This site poses an awkward mix of chemistry. It is mostly an exposed face of β-strands, where aromatic rings sit among lysines, serines and other polar groups. A binder has to cover the rings with something greasy, yet still offer partners to the charges and hydrogen-bonding groups beside them. The binder here is a small helical protein that uses its first two helices and the loop joining them.

The target is a DUF4783 domain-containing protein from the Bacteroidota/Chlorobiota group: MKTSLNIFLLVVLFFGAMSQSYAQDKFEDEPQVIFNKIESGIKEFDVNRFSDYFQSETFVSFINGVSGSFSSNQLFFIVQDFINSYKPISFRITKISSGPQYSFATGFYNYSYEGIKGVAKFYISLKTENGSWRISQISIN

The starting binder, which is the first baseline: DTEEEIEFVKDILKFFFKRLEVQQRQARRGGGKAMSLSRLEDFLPEVRALRAEFLDTADPEEAEDVVDEFKDVKRAIREMIRRKRREERRR

Predicted structure:
């Protein structure tokens, strides 16, 4: 009885994890959803909200001097370090424009850097490949 | 306001191109990660799509300077691609 219950619980947890992995296809998300996750993730200092949408050569260009194409693992830390030093006061998307292969969001990043307030313009592009939207570029200038 | 949006796109293009140019110079000097030819080539359709999404509804007279900026950015990216292709053929 106890052994059967423990095995059942392990199987349920295992299949639950596998089901979530199979059922959750974040690449089916529409551009608006992805842009909302980026906006909320930056405001909440939580790159996990959107890091699954990075691709293998997402290009970034930040006002701290970081520029280039990085892997998604590198980019997670690059973005997290950036928002931790250029702390967002507000991150506001002002325009979204979507086409068949690319989608764009623009807006303003109000930040505090070492206690000094600043404003940067941002530009984010998404690209679809095989019906899945991923982050192509993040520029904060 | 349409004029503000056009100036915003113009600023995005100038910033994007400037940062891309700096990154390419740093990579050539060994100070930064080299970008793949495929990634560099992908900037052209992105720039074309950006133009289509922001300028197709704009008044042509209001958009004239930004249209010229798009042409300049595309030309510069094509030059970067041609240089990268020559470098890869020499290996």
């Amino acid at each position: 009885m106890k052994t059967s219950l423990n095995i059942f619980l392990l199987v349920v947890l295992f299949f639950g994890a596998m089901s979530q992995s199979y059922a959750q296809d974040k690449f089916e998300d529409e551009p608006q959803v992805i842009f909302n996750k980026i906006e909320s993730g930056i405001k909440e200092f939580d790159v996990n909200r959107f890091s699954d949408y990075f691709q293998s050569e997402t290009f970034v260009s930040f006002i701290n001097g970081v520029s280039g194409s990085f892997s998604s693992n590198q980019l997670f830390f690059i973005v997290q370090d950036f928002i931790n030093s250029y702390k967002p006061i507000s991150f506001r998307i002002t325009k979204i424009s979507s086409g068949p292969q690319y989608s764009f969001a623009t807006g303003f990043y109000n930040y505090s850097y070492e206690g000094i307030k600043g404003v940067a313009k941002f530009y984010i592009s998404l690209k679809t490949e095989n019906g899945s939207w991923r982050i192509s570029q993040i520029s904060i200038n | 306001d349409t004029e503000e949006e056009i100036e915003f796109v113009k600023d995005i293009l100038k910033f994007f191109f400037k940062r891309l140019e700096v990154q390419q110079r740093q990579a050539r000097r060994g100070g930064g990660k080299a970008m793949s030819l495929s990634r560099l080539e992908d900037f052209l359709p992105e720039v074309r799509a950006l133009r289509a999404e922001f300028l197709d509804t704009a008044d042509p007279e209001e958009a004239e300077d930004v249209v010229d900026e798009f042409k300049d950015v595309k030309r510069a990216i094509r030059e970067m691609i041609r240089r990268k292709r020559r470098e890869e053929r020499r290996r």

Everything below, structures and effects alike, is what a prediction model expects, and real binding may differ.

On the target, Phe59, Tyr102, Phe104 and Tyr123 supply the rings. Lys95, Lys121 and Lys127 supply positive charge, while Glu57, Ser136 and Gln137 add polar groups. In the starting model, the binder's helix 1 lays Phe8, Ile12, Phe15, Phe16 and Leu20 on this face, and helix 2 brings Arg39, Glu46, Leu50 and Glu53. Each candidate below is compared with the baseline of the moment, and its mutations are kept only if it becomes the new baseline.

Candidate 1: F15R, R39Y, E53T

With F15R on helix 1 and R39Y and E53T on helix 2, this candidate is a poorer predicted binder, so the baseline stays. Phe15 lies against the target's Ser139, Ile140 and Asn141; Arg15 keeps only Asn141, with a hydrogen bond to its backbone. Arg39 hydrogen-bonds to Ser136 and to the backbone of Glu57. Tyr39 keeps Ser136 and touches Phe59, but loses the Glu57 bond. Thr53 still reaches Ser97 and Phe104, but not Ser98 or Gly99, which Glu53 touched. One likely cost is the greasy contact with Ile140, which a charged arginine replaces badly, though the three mutations can't be separated.

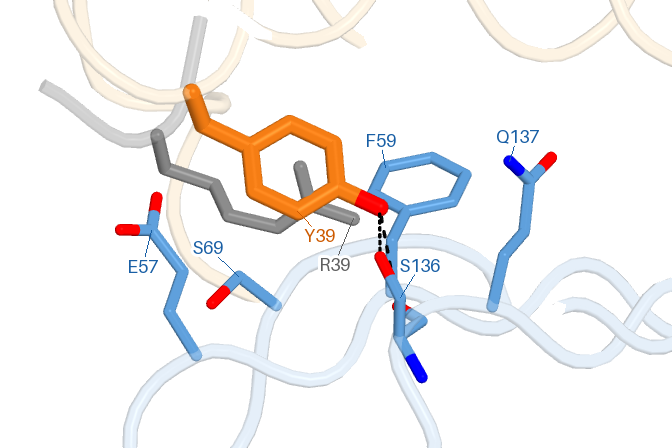
Close-up of R39Y, with the old side chain in gray, the new one in orange and target residues including Glu57, Phe59 and Ser136 in blue. Here and below, any dashes link polar atoms that lie close in one sampled model; the description keeps to bonds found in a majority of the models.

Candidate 2: I12Y, Q23Y

I12Y and Q23Y both put a tyrosine on helix 1, and the result is a far poorer predicted binder. The baseline is unchanged. Ile12 packs on the target's Thr106 and Tyr123, while Tyr12 packs on Phe104 and Tyr123. Gln23 rests on Ser67 and Gly68, while Tyr23 hydrogen-bonds to Ser69. The new contacts look reasonable, but the whole binder shifts: Leu20 comes off Phe59, and Glu46 loses its hydrogen bond to Tyr123. My inference is that the bulkier side chains don't fit without pushing the helix out of place.

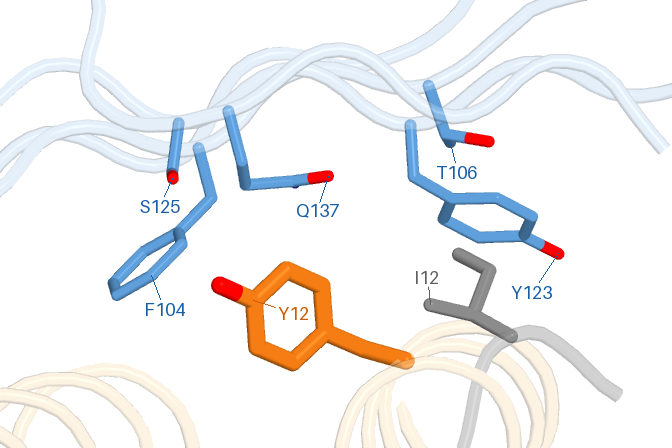
Close-up of I12Y, with target residues including Phe104, Thr106 and Tyr123.

Candidate 3: I12H, F43Y

Here I12H changes helix 1 and F43Y changes helix 2. It is again a far poorer predicted binder than the baseline, which stays. His12 sits on the target's Phe104 and Tyr123 in place of Thr106 and Tyr123. Phe43 covers Phe59, but Tyr43 makes no lasting contact with the target. Leu20 and Met35 leave Phe59 as well, so that ring loses much of its cover. Both new side chains are more polar than the old ones, which probably suits this greasy patch less.

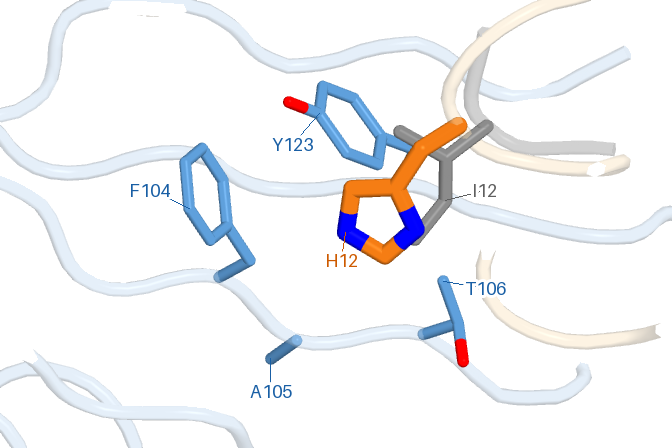
Close-up of I12H, with the old binder laid onto the new pose and the target's Phe104, Ala105, Thr106 and Tyr123 drawn.

Candidate 4: E46H, F54S

Both mutations, E46H and F54S, are on helix 2, and together they make a better predicted binder. They carry forward as the new baseline. Glu46 packs on the target's Tyr102 and hydrogen-bonds to Tyr123, Ser125, Ser136 and Gln137. His46 keeps the Ser136 bond and packs on Tyr102, Ser125 and Gln137. Phe54 lies on Lys95, and Ser54 touches nothing on the target. Elsewhere, Arg39 gives up Ser136 for a salt bridge with Glu129. These contacts don't really explain the gain; at most they hint that Phe54's contact with Lys95 is expendable.

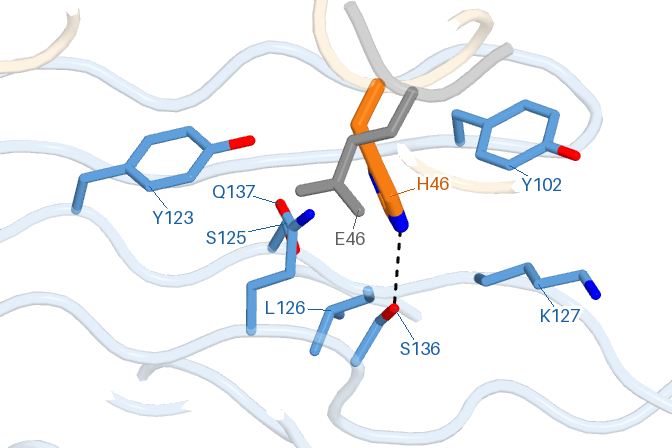
Close-up of E46H, with target residues including Tyr102, Ser125, Ser136 and Gln137.

Candidate 5: P45M, H46I

P45M and H46I alter neighbors on helix 2, and this is a far poorer predicted binder; the baseline holds. Pro45 packs on the target's Tyr102, and His46 packs on Tyr102, Ser125 and Gln137 while hydrogen-bonding to Ser136. With the mutations, the model can't place the binder with any certainty, so the new contacts can't be read. A plausible factor is that isoleucine's side chain can't hydrogen-bond to Ser136, but P45M may matter just as much.

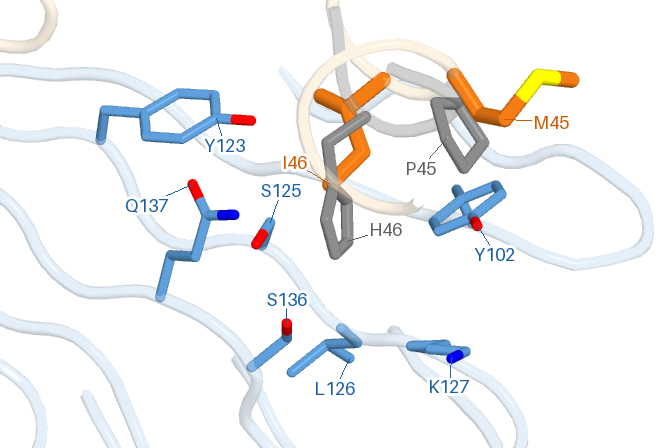
Close-up of H46I and P45M, with target residues including Tyr102, Ser125, Ser136 and Gln137.

Candidate 6: L20H, R39P

L20H on helix 1 comes with R39P at the start of helix 2. The pair is a far poorer predicted binder and isn't kept. Leu20 covers the target's Phe59, whereas His20 finds no stable partner. Arg39 hydrogen-bonds to the backbone of Glu57 and pairs with Glu129, despite having Lys127 nearby. Pro39 packs on Tyr102 instead, in a different overall pose. Proline's side chain has no polar group to replace what arginine was doing, which may be part of the loss.

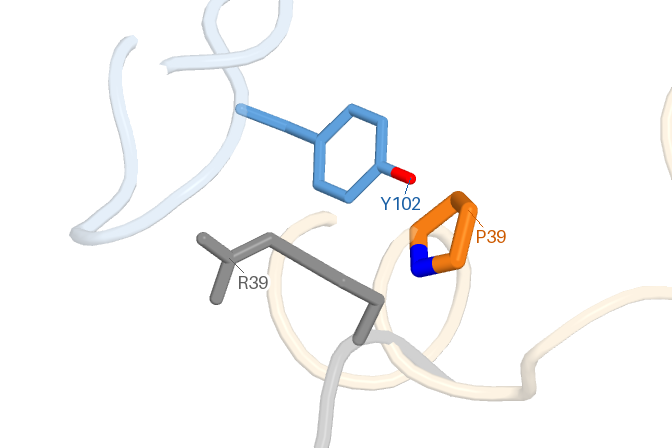
Close-up of R39P, with the old binder laid onto the new pose and the target's Tyr102 drawn.

Candidate 7: E5F, I12M, L50I

This one combines E5F and I12M on helix 1 with L50I on helix 2. It is a far poorer predicted binder, and the baseline remains. Glu5 forms a salt bridge with the target's Lys95, Ile12 packs on Tyr123, and Leu50 packs on Phe104 and Tyr123. The model finds no trustworthy placement for the changed binder, so there are no new contacts to compare. Phenylalanine can't pair with Lys95's charge, which probably hurts, but the share of each mutation is unknown.

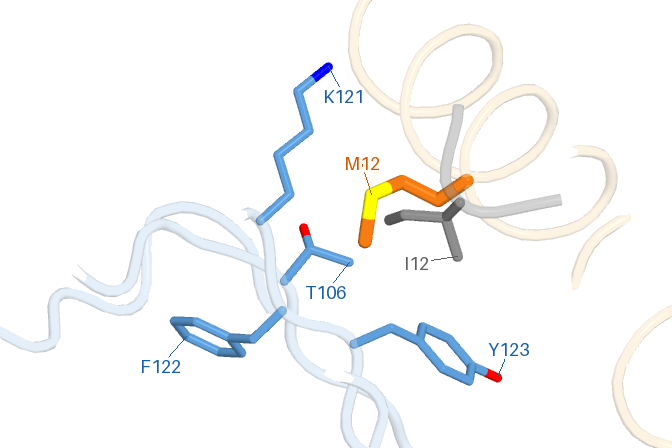
Close-up of I12M, with the target's Thr106, Lys121, Phe122 and Tyr123.

Candidate 8: F16R, L50S

F16R on helix 1 and L50S on helix 2 give a far poorer predicted binder, so nothing carries over. Phe16 sits among the target's Phe59, Ser61, Tyr123, Gln137 and Ser139, and Leu50 packs on Phe104 and Tyr123. The pose for the mutant is too uncertain to interpret. Two greasy side chains facing target rings become one charged and one small polar chain, and that loss of hydrophobic cover is the likely problem.

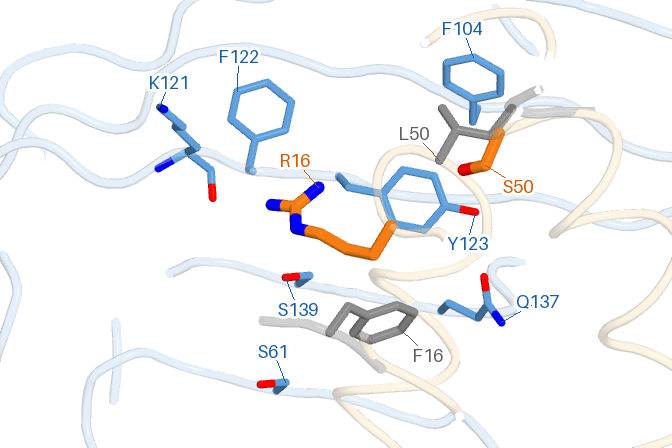
Close-up of F16R and L50S, with the variant laid onto the earlier design's pose and target residues including Ser61, Phe104 and Tyr123.

Candidate 9: F8H, F16L

With F8H and F16L, both on helix 1, the candidate is about as good a predicted binder as the baseline, and neither mutation is carried forward. His8 keeps Phe8's contacts with the target's Thr106, Gly107, Phe108 and Lys121. Leu16 holds on to Phe59 and Tyr123 but gives up Ser61, Gln137 and Ser139. The level result may reflect that leucine is still greasy enough to cover the two rings.

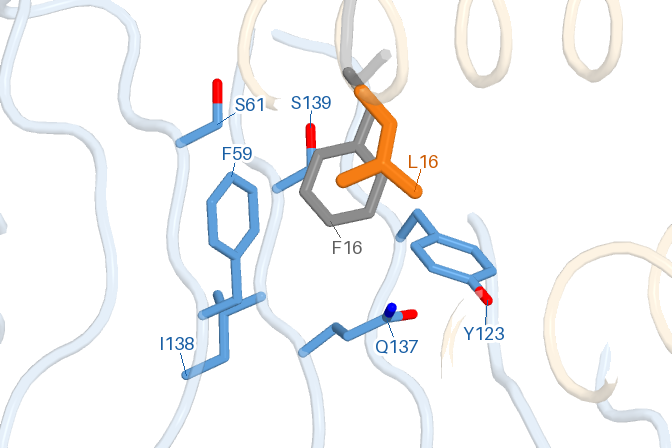
Close-up of F16L, with target residues including Phe59, Ser61, Tyr123 and Gln137.

Candidate 10: F8P, D11L, L20I

F8P, D11L and L20I all fall on helix 1. Together they make a far poorer predicted binder, and the baseline stands. Phe8 packs around the target's Thr106 and Lys121, Asp11 forms a salt bridge with Lys121, and Leu20 covers Phe59. In the new model the binder sits differently: Pro8 and Leu11 meet nothing, and Ile20 only grazes Asn84. Leucine can't answer Lys121's charge, which is one probable cost among several.

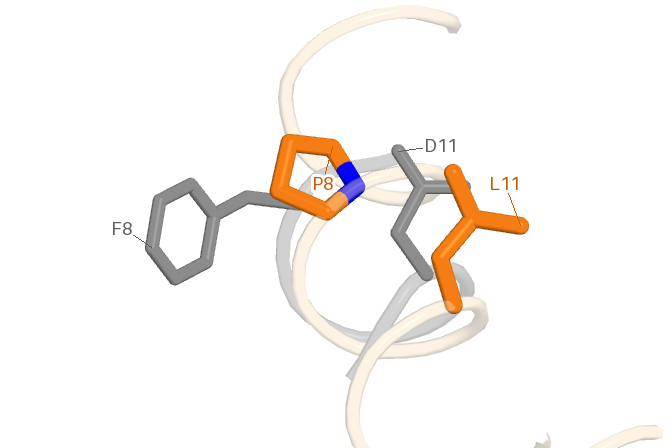
Close-up of F8P and D11L, with the old binder laid onto the new pose and no target residue close enough to be drawn.

Candidate 11: D11E, I12L

D11E and I12L are mild swaps on helix 1, one acid for another and one greasy chain for another. Even so, this is a far poorer predicted binder, and the baseline is kept. Asp11 pairs with the target's Lys121, and Ile12 packs on Tyr123. The mutant has no reliably modelled pose, so its contacts can't be compared. Charge and greasiness are both preserved, so the known contacts don't explain the size of the drop.

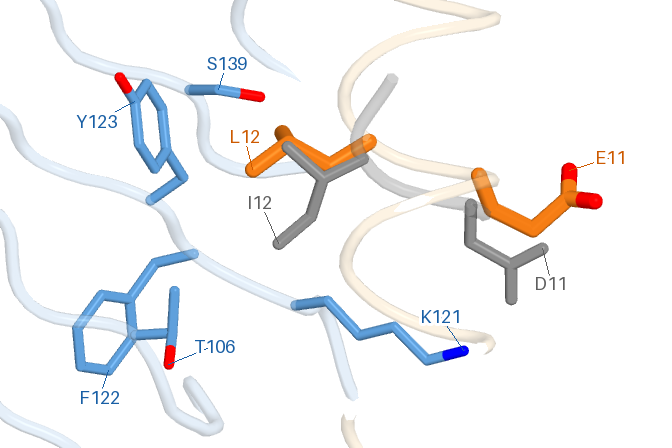
Close-up of I12L and D11E, with the variant laid onto the earlier design's pose and target residues including Lys121, Phe122 and Tyr123.

Candidate 12: F16W, H46E

F16W enlarges a ring on helix 1, while H46E restores the original glutamate on helix 2. The candidate is a better predicted binder, and both mutations join the baseline. Trp16 packs on the target's Tyr123 and Gln137 but leaves Phe59, Ser61 and Ser139. Glu46 again hydrogen-bonds to Tyr123, Ser125, Ser136 and Gln137 while packing on Tyr102. Those regained bonds may help, but E46H also arrived with an improvement, so they can't be the full story.

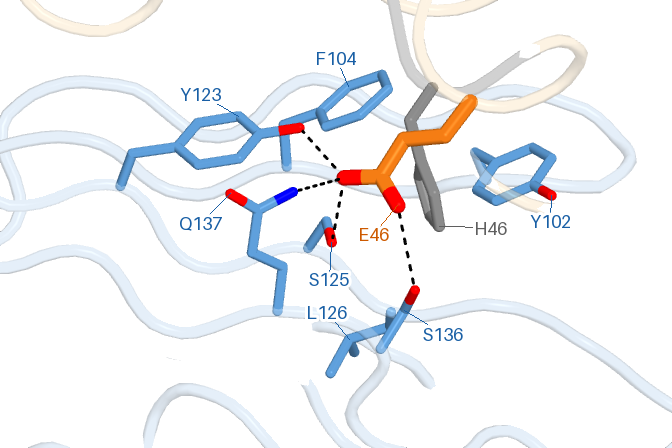
Close-up of H46E, with target residues including Tyr102, Tyr123, Ser125 and Ser136.

Candidate 13: M35P, P45E

M35P is in the loop and P45E is on helix 2. This is a far poorer predicted binder, so the baseline doesn't move. Met35 packs on the target's Phe59 and Ser69, and Pro35 touches neither. Glu45 still packs on Tyr102, as Pro45 did. The binder shifts, though: Glu5 trades its salt bridge with Lys95 for contact with Thr94, and Phe8 leaves Thr106 and Gly107 for Phe122. Losing that charge pairing probably contributes.

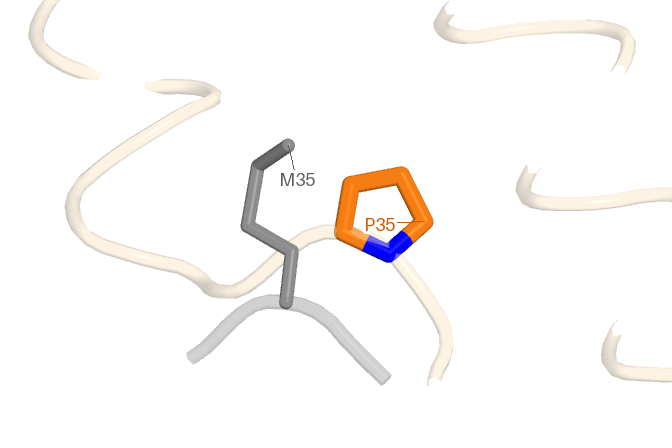
Close-up of M35P, with the old binder laid onto the new pose and no target residue close enough to be drawn.

Candidate 14: W16Y, M35P, R39Q

W16Y on helix 1, M35P in the loop and R39Q on helix 2 make a better predicted binder, and all three carry forward. Tyr16 packs on the target's Tyr123 and hydrogen-bonds to it, though it loses Gln137. Pro35 again makes no contact. Gln39 keeps the bond to Glu57's backbone and swaps Ser136 for Ser69. The pose shifts, and Phe8 now covers Lys95, Ser97 and Phe104. Tyrosine offers both a ring and a hydroxyl, which may suit Tyr123. Since M35P is tolerated here, P45E, or its pairing with M35P, looks the likelier trouble in the previous candidate.

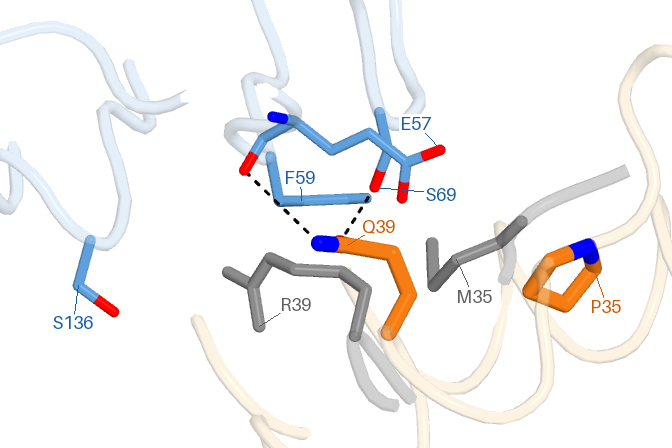
Close-up of R39Q and M35P, with the target's Glu57, Phe59, Ser69 and Ser136.

Candidate 15: F8M, L50E

F8M on helix 1 and L50E on helix 2 yield a far poorer predicted binder, and the baseline is unchanged. Phe8 packs on the target's Lys95, Ser97, Phe104 and Thr106, and Leu50 packs on Phe104 too. The model is unsure where the mutant sits, so its contacts can't be judged. Both mutations affect the cover over Phe104, and a charged glutamate is probably a poor substitute for leucine there.

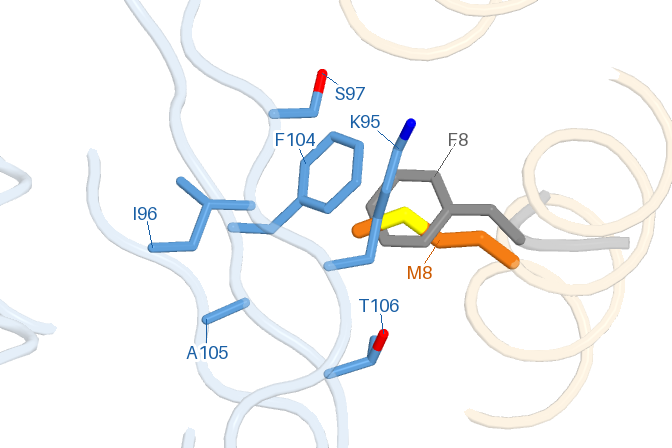
Close-up of F8M, with target residues including Lys95, Ser97, Phe104 and Thr106.

Candidate 16: K33H, E53L

K33H in the loop and E53L on helix 2 leave a predicted binder on a par with the baseline, so they aren't adopted. Neither Lys33 nor His33 makes a stable contact with the target. Glu53 packs on Gly99 and hydrogen-bonds to its backbone, whereas Leu53 packs on Ser97. Ile12 gains Phe104, while Phe15 loses Ile140. The even result may simply be a polar contact traded for a greasy one.

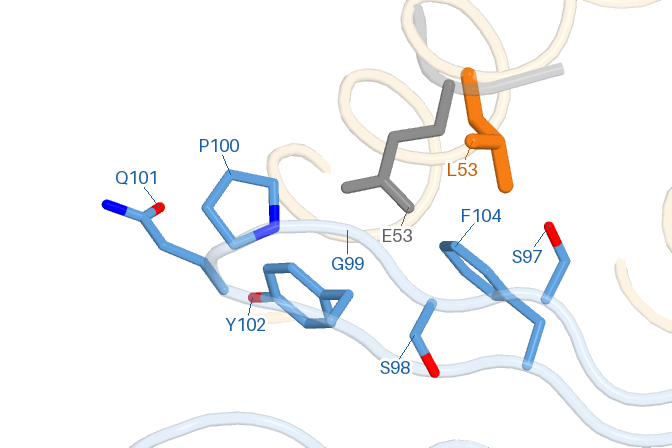
Close-up of E53L, with target residues including Ser97, Gly99 and Phe104.

Where it ends up

The best design is the baseline set by W16Y, M35P and R39Q. Relative to the start it carries F16Y, M35P, R39Q and F54S, with Glu46 back in place, and it is a far better predicted binder: DTEEEIEFVKDILKFYFKRLEVQQRQARRGGGKAPSLSQLEDFLPEVRALRAESLDTADPEEAEDVVDEFKDVKRAIREMIRRKRREERRR

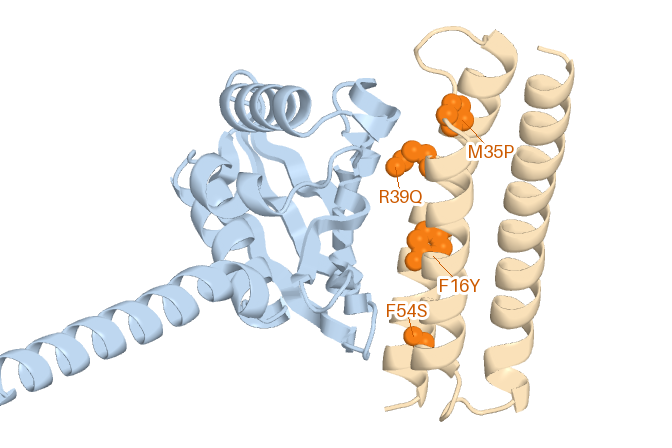
The whole final complex, with the target in pale blue, the binder in pale orange and the side chains that differ from the start as orange spheres.

What this target wants from a binder

Mutations always came in groups, so these lessons are what the predictions favor, not proof for any single residue. The greasy core is Ile12 and Leu50, over the target's Phe104, Thr106 and Tyr123. Every replacement tried at either position, even a similar one, came with a far poorer prediction, so leave both alone. Leu20 and Phe15 also look worth keeping. Position 16 favors an aromatic, with tyrosine in the best design; leucine held level, while arginine came with a large loss. At position 8, phenylalanine is the safe choice: histidine held level, but proline and methionine came with large losses.

Around that core, the target's lysines want acids. Keep Glu5 for Lys95 and Asp11 for Lys121, where even glutamate came with a large loss. Position 39 wants a polar chain that can reach Glu57's backbone, such as glutamine or arginine, not tyrosine or proline. Position 46 wants a side chain that can hydrogen-bond to Ser136: glutamate or histidine, not isoleucine. Keep Pro45 on Tyr102. Positions 33, 35 and 54 seem free to lose or lack target contact, and position 53 tolerates leucine. Above all, avoid putting bulk, charge or proline into the helix faces that cover the rings.